Interviewer: The target is a universal stress protein from Synergistota.

Target sequence: MDFTEGVINMPKKMLVAVDLSKLGESVVRYGVSLSKRLDIEATFLHVIPYIWRGYEPWLPPEINQEVQEIAQKKLSYYLKKAQEQGGYQELPPHKVEILFGEPGEQIIEYAKKESMDLIVLGYKGHSALENIIVGSTASKVARYAPCSVLIYRPGHEPI

Starting minibinder: MTLEERVFAQLMSAFRKARAQYYKTDDPEERRGLKQFSRNTYKKLILIFDADLFPQLVTPETKKELKSFKEFLEE

Here is the predicted structure of the unmutated complex.
């Protein structure tokens, strides 16, 4: 029996899908905390929803790359705040990704491509009606994801 | 001008132009496309540029204008 294969504990990876709204900040904070406590490498992913349908006549061609750069700065800011709020000397190992497309599809495809072991999504429930997100992106991801999905509710930490 | 200032101004300007064209055209396909373009542009504005990170861009005046953009999208 080859104990090397049985003892080698491949690092687990999780995908933290972040909406860059205010609720997204709490998802980032939870993701950082979970990554540290469970020793899981996190990829913090934001999907900028848009449709490549024809041209955008009032915007320069580089606009999407520039928006992506700014979104990455905002996500990095949320990570810095999570580090400060958690009192960590440094963030645990992580990646930051900004993609374009339909959020549910991009999250599922990324998780498949990168062999993610867990997907963490925020629950957008604090605005009266339109922020019950469980019915769209979270529902689609939970139904079709290649791995387990945690739908995080701020203030209701499961672990 | 910083990158953030230029991109914010470009997105604001693009929304204004799309809304103006929406009111000039009777073509249902063009109107639908302009609303979708406006919706996508608005999403970029509000998801990327919040007052905490960009207080020089998200001012009381621009918040008022962004509210008018949201109202247009809800028509």
């Amino acid at each position: 029996m080859d104990f090397t294969e049985g003892v080698i504990n491949m690092p687990k990876k999780m995908l933290v899908a972040v909406d860059l709204s205010k609720l997204g900040e709490s998802v980032v904070r939870y993701g950082v905390s979970l990554s540290k406590r469970l020793d899981i490498e996190a990829t913090f992913l934001h999907v900028i929803p848009y449709i490549w349908r024809g041209y955008e006549p009032w915007l320069p061609p580089e606009i999407n790359q520039e928006v992506q750069e700014i979104a990455q700065k905002k996500l990095s800011y949320y990570l810095k705040k999570a580090q400060e709020q958690g009192g960590y000397q440094e963030l645990p190992p992580h990646k930051v990704e900004i993609l374009f497309g339909e959020p549910g599809e991009q999250i599922i495809e990324y998780a498949k491509k990168e062999s993610m072991d867990l997907i963490v999504l925020g629950y957008k429930g604090h605005s009266a009606l339109e922020n019950i997100i469980v019915g769209s992106t979270a529902s689609k991801v939970a139904r079709y994801a290649p791995c387990s999905v945690l739908i995080y509710r701020p203030g209701h930490e499961p672990i | 001008m910083t990158l953030e200032e230029r991109v914010f101004a470009q997105l604001m300007s693009a929304f204004r132009k799309a809304r103006a064209q929406y009111y000039k055209t009777d073509d249902p396909e063009e109107r639908r496309g302009l609303k979708q373009f406006s919706r996508n542009t608005y999403k970029k504005l509000i998801l990327i540029f919040d007052a905490d990170l960009f207080p020089q861009l998200v001012t009381p005046e621009t918040k008022k204008e962004l509210k008018s953009f949201k109202e247009f999208l809800e028509e």

All structures and binding effects here are model predictions, not experimental findings.

Give me a call on Q36M in the binder: keep, cut, or indifferent?

Designer: Indifferent; predicted binding is flat. Gln36, on the binder's second helix, has no steady contact with the target, and neither does methionine. The extra hydrophobicity apparently finds no partner, so the starting design remains the current lead.

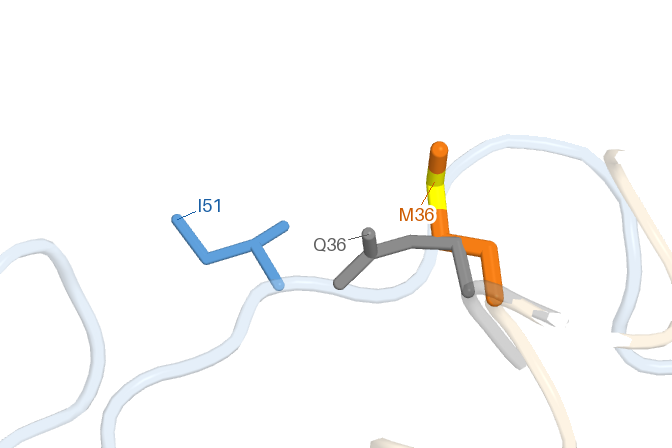
Q36M near target Ile51, with the old side chain in gray, the new one in orange and target residues in blue. These views use one predicted model apiece and draw its polar contacts as dashes; the discussion ignores those that don't recur across predictions.

Interviewer: Would N40Q be a gain or a loss for binding?

Designer: A predicted gain, and it becomes the current lead. Asn40, on the second helix, only grazes target Tyr50 and Ile51, and the longer glutamine just brushes Ile51. Nearby, binder Lys44 gives up its salt bridge with target Glu56 and rests against Trp52, while binder Leu11 loses target Leu59. The benefit may come from that rearrangement, since glutamine's own contacts hardly explain it.

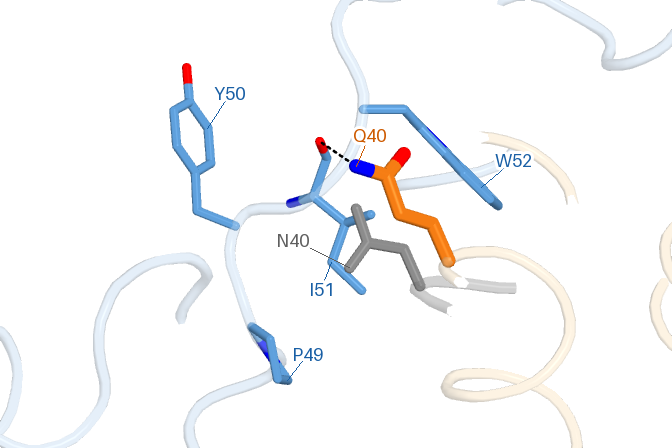
N40Q with target Pro49, Tyr50, Ile51 and Trp52.

Interviewer: Suppose E4V+L47D were introduced. What would happen?

Designer: Binding would likely weaken sharply, and no reliable bound arrangement emerges. In the current lead, first-helix Glu4 lies against target Ile70 and forms a salt bridge with Lys73. Second-helix Leu47 touches target His46 and hydrogen-bonds to Lys74 through its backbone. Valine cannot pair with lysine, and aspartate puts a charge where a hydrophobic side chain sat. Either could be responsible, and both are dropped.

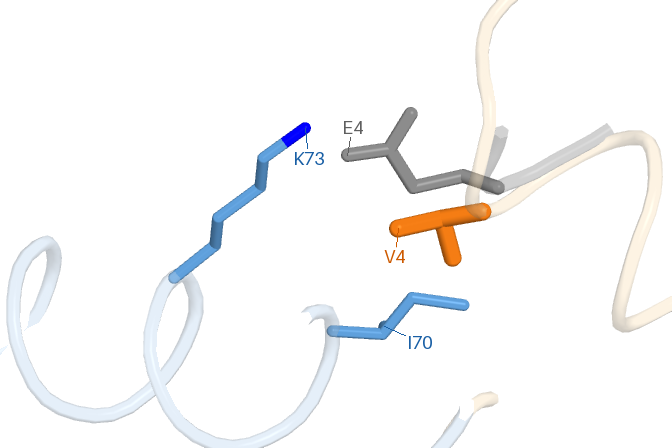
E4V overlaid on the earlier design's pose, with target Ile70 and Lys73.

Interviewer: Does E4R+R6M favor binding or disfavor it?

Designer: Strongly disfavors it, by prediction. Arg4 still reaches target Ile70, but now sets a positive charge beside Lys73. Binder Arg6 had a salt bridge with target Glu66, whereas methionine finds no lasting partner. The binder shifts, its Leu3 and Val7 leaving target Ile70, and new contacts farther along the first helix don't compensate. Disrupted charge pairing is a plausible cause, though I can't divide the blame.

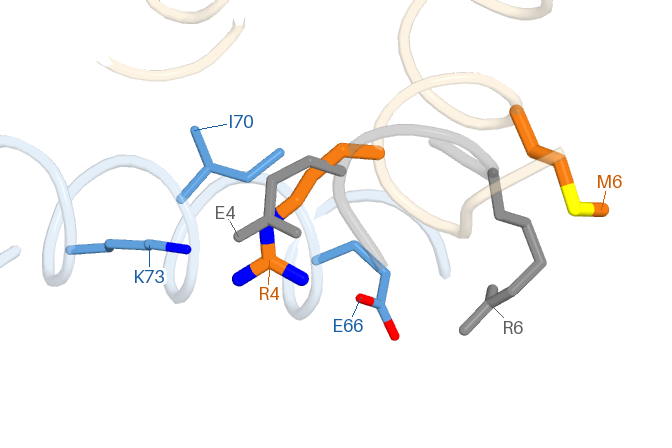
E4R+R6M with target Glu66, Ile70 and Lys73.

Interviewer: Consider L11Q+D50A. Does it raise, lower, or preserve binding?

Designer: It lowers predicted binding severely, leaving no trustworthy pose. First-helix Leu11 nestles against target Trp52 and Ile63, a hydrophobic patch that should suit polar glutamine poorly. Asp50, in the loop after the binder's second helix, forms a salt bridge with target Lys74 that alanine cannot make. Either loss might matter, and the current lead stands.

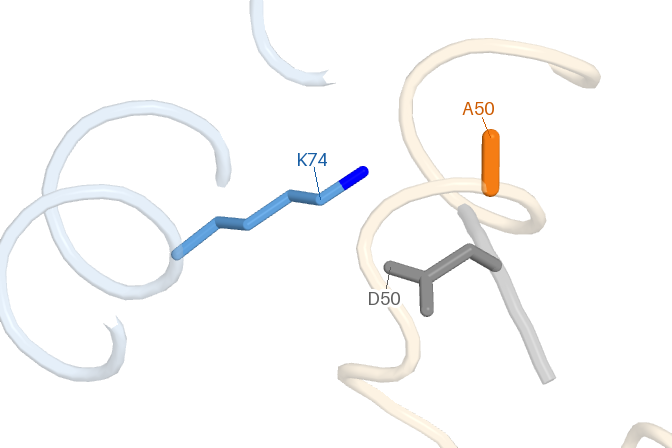
D50A overlaid on the earlier design's pose, with target Lys74.

Interviewer: What's your call on V7A+L53A: keep, cut, or indifferent?

Designer: Cut; modelled binding is far worse. First-helix Val7 fits against target Ile63, Glu66 and Ile70, and Leu53 in the loop covers target Lys74 and Tyr77. Ala7 only skims the same partners, Ala53 scarcely reaches Lys74, and binder Phe54 loses target Ile70. Together, the small side chains probably leave too little of the target's helix covered.

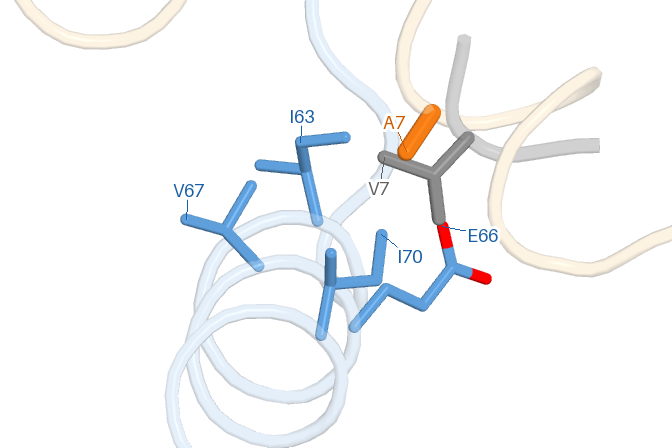
V7A with target Ile63, Glu66, Val67 and Ile70.

Interviewer: Would R19M be a gain or a loss?

Designer: Neither, in the prediction. Position 19 on the first helix makes no consistent target contact as arginine or methionine, which probably explains the tolerance. Binder Phe54 slips off target Ile70 with no evident cost, and the mutation isn't carried forward.

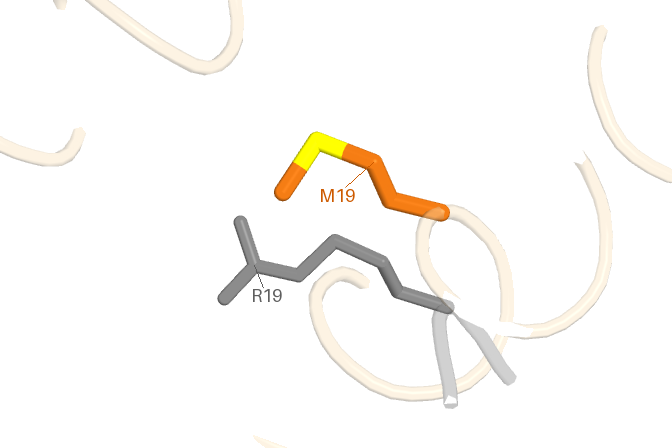
R19M, with no target residue close enough to be drawn.

Interviewer: Suppose the binder had D50N+L53W. What would happen to binding?

Designer: Probably little change, so the current lead stays. Asn50 remains against target Lys74 but forfeits the salt bridge. Trp53 retains leucine's partners, Lys74 and Tyr77, and extends to Ile70 and Lys73, while binder Phe49 and Phe54 lose target Ile70. The larger ring may offset those losses, or they may simply matter little. The salt bridge at least looks dispensable in this combination.

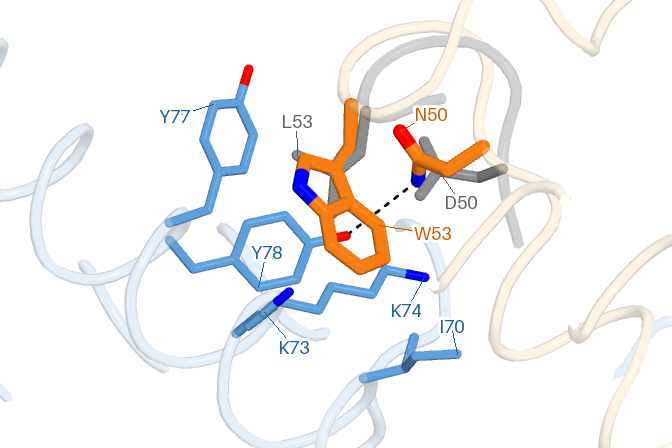
D50N+L53W with target Ile70, Lys73, Lys74, Tyr77 and Tyr78.

Interviewer: Does E4D+K44S favor binding or disfavor it?

Designer: The prediction favors it, and this design becomes the current lead. The shorter Asp4 lets go of target Ile70 but preserves the salt bridge with Lys73. On the second helix, Lys44 lay against target Ile48 and Trp52; serine keeps Trp52 and adds a hydrogen bond to Tyr50. Binder Leu11 also regains target Leu59. A small hydroxyl may suit this aromatic patch better than a long, charged side chain, but neither mutation can take the credit alone.

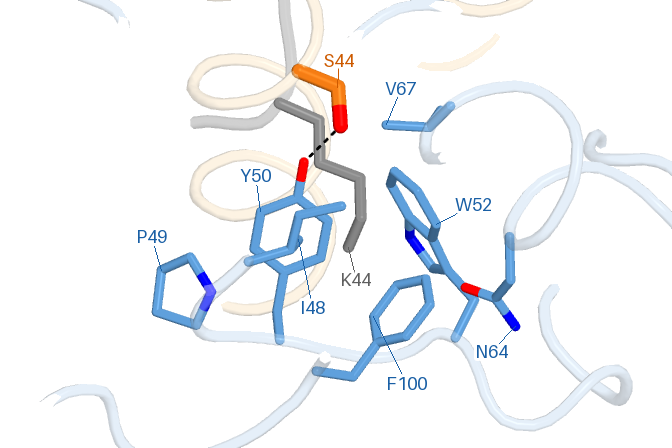
K44S with target Ile48, Pro49, Tyr50, Trp52, Asn64, Val67 and Phe100.

Interviewer: Consider G33E+L53P. Does it raise, lower, or preserve binding?

Designer: It lowers it, according to the prediction, so both are set aside. Second-helix position 33 has no steady target contact before or after. Pro53 still meets target Lys74 and Tyr77, but binder Leu47 loses target Leu20 and binder Phe54 moves from Lys73 to Lys74. Proline's constrained backbone may reshape the loop, although a contribution from Glu33 can't be excluded.

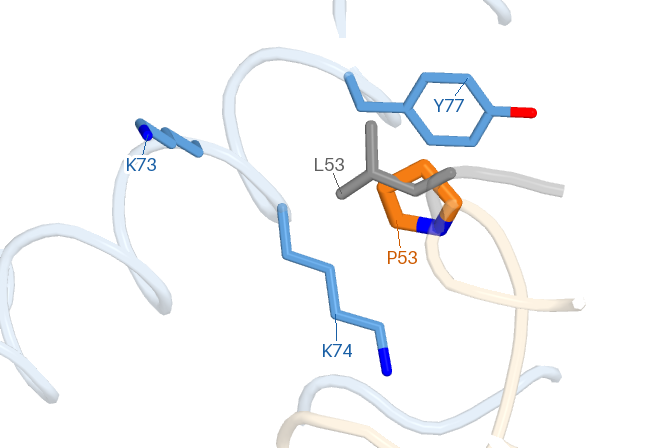
L53P with target Lys73, Lys74 and Tyr77.

Interviewer: Give me a call on T41V+D52E: keep, cut, or indifferent?

Designer: Indifferent; computed binding holds level, and neither is adopted. On the second helix, Val41 settles against target Trp52, which threonine only brushed. In the loop, Asp52 already touches target Tyr77; glutamate adds a hydrogen bond to it and a salt bridge to Lys81, though it remains near the like-charged Glu25. Binder Leu34 and Phe37 pick up target Tyr55, but binder Asp4 loses its bridge to Lys73. Gains and losses may cancel.

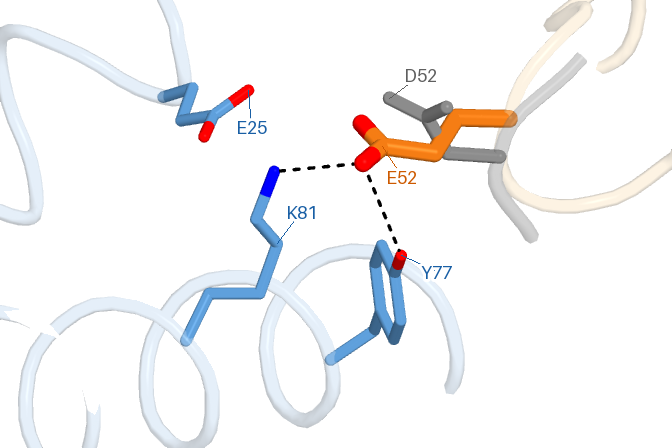
D52E with target Glu25, Tyr77 and Lys81.

Interviewer: Would K17N be a gain or a loss?

Designer: Neither is expected, and the current lead is unchanged. First-helix Lys17 rests against target Trp58, and so does asparagine. That contact seems to need neither lysine's length nor its positive charge.

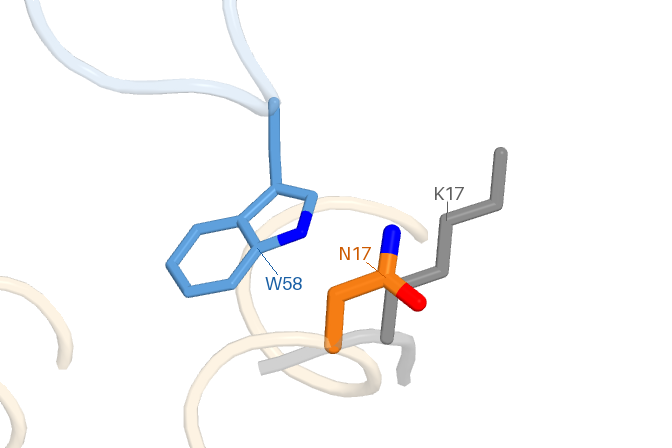
K17N with target Trp58.

Interviewer: Suppose D52E were introduced by itself. What then?

Designer: Binding would probably change very little, so aspartate stays. Glu52 again reaches beyond aspartate's contact with target Tyr77, hydrogen-bonding to that residue and pairing with Lys81, while still sitting near Glu25. These contacts bring no clear benefit even without T41V, perhaps because water competes for the charged groups.

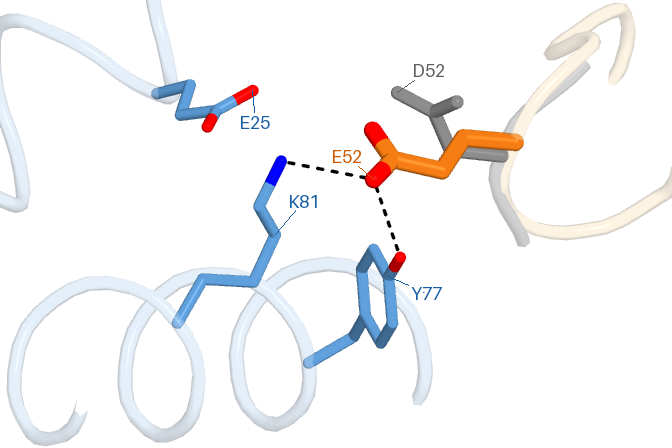
D52E as a single mutation, with target Glu25, Tyr77 and Lys81.

Interviewer: Does D4L+S44E favor binding or disfavor it?

Designer: It heavily disfavors predicted binding and is discarded. Leu4 trades the salt bridge with target Lys73 for contact with Ile70. Glu44 loses serine's hydrogen bond to target Tyr50 and puts a charge against Trp52 and Val67, where shedding water could be costly. Every design without an acid at position 4 has fared much worse, but each had a second mutation, so that pattern is only suggestive.

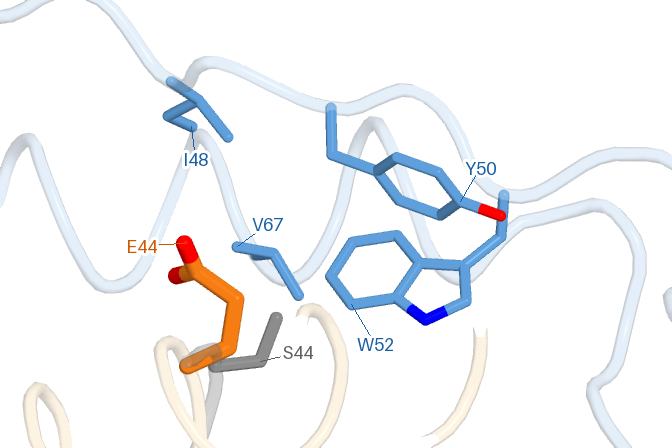
S44E with target Ile48, Tyr50, Trp52 and Val67.

Interviewer: Consider Q10N+K17H. Does it raise, lower, or preserve binding?

Designer: It preserves predicted binding without displacing the current lead. Both sit on the first helix: Asn10 touches target Pro60 as glutamine did, and His17 takes over lysine's contact with Trp58. Binder Leu11 loses target Leu59 at no apparent cost. These positions seem to accommodate different polar side chains.

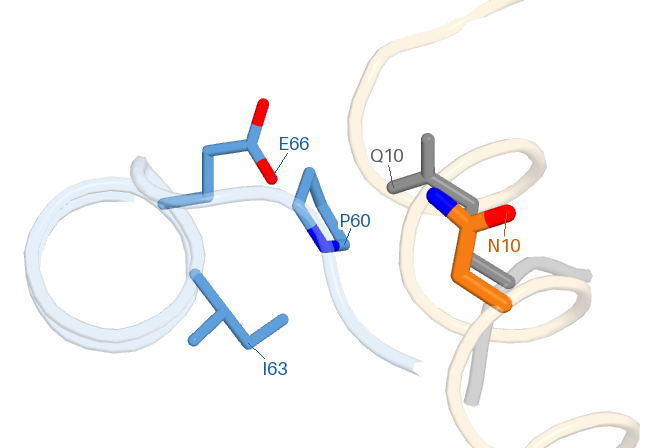
Q10N with target Pro60, Ile63 and Glu66.

Interviewer: And A18V+K43R: keep, cut, or indifferent?

Designer: Indifferent; modelled binding is flat, and neither is kept. First-helix Val18 meets target Trp58 just as alanine did. Second-helix Lys43 lay against target Tyr50, whereas arginine merely grazes Pro49. Either both changes are minor, or extra bulk at one position offsets lost contact at the other.

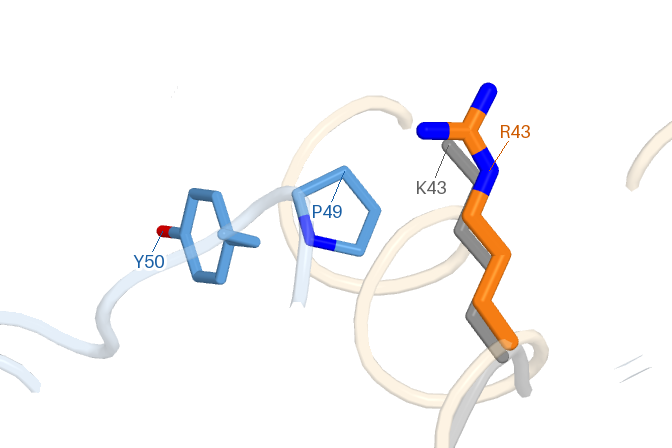
K43R with target Pro49 and Tyr50.

Interviewer: Which design comes out best overall?

Designer: The one carrying E4D+N40Q+K44S. It is predicted to bind far better than the starting design, with a confidently modelled interface.

Final sequence: MTLDERVFAQLMSAFRKARAQYYKTDDPEERRGLKQFSRQTYKSLILIFDADLFPQLVTPETKKELKSFKEFLEE

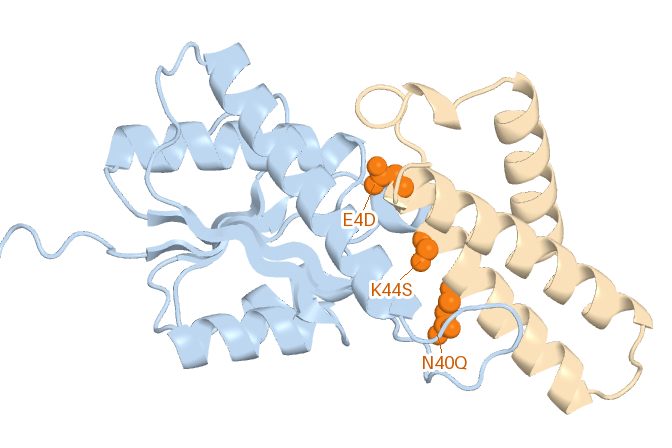
The whole final complex, with the target in pale blue, the binder in pale orange and side chains that differ from the start as orange spheres.

Interviewer: What does this target want from a binder?

Designer: The predictions favor hydrophobic coverage of a helix and its neighboring loop. Binder Leu3, Val7, Ile48, Leu53 and Phe54 cover the target's helix around Ile70, Lys74 and Tyr77, while binder Leu11 and Phe37 meet the loop around Trp52 and Leu59. Beside target Tyr50 and Trp52, glutamine is favored at binder position 40, and the best design has a small, hydrogen-bonding serine at 44.

Complementary charges accompany that packing: an acid at binder position 4 for target Lys73, Arg6 for target Glu66, and Asp50 for target Lys74, though asparagine there is tolerated alongside Trp53. Binder positions 10, 17, 19, 36 and 52 accept the substitutions tried with no predicted gain.

The predictions argue against removing the charge pairs at binder positions 4 and 6, shrinking 7 and 53 to alanine, putting glutamine at 11 or proline at 53, and placing acids at 44 or 47. Those warnings all come from paired mutations, so each individual cause remains an inference.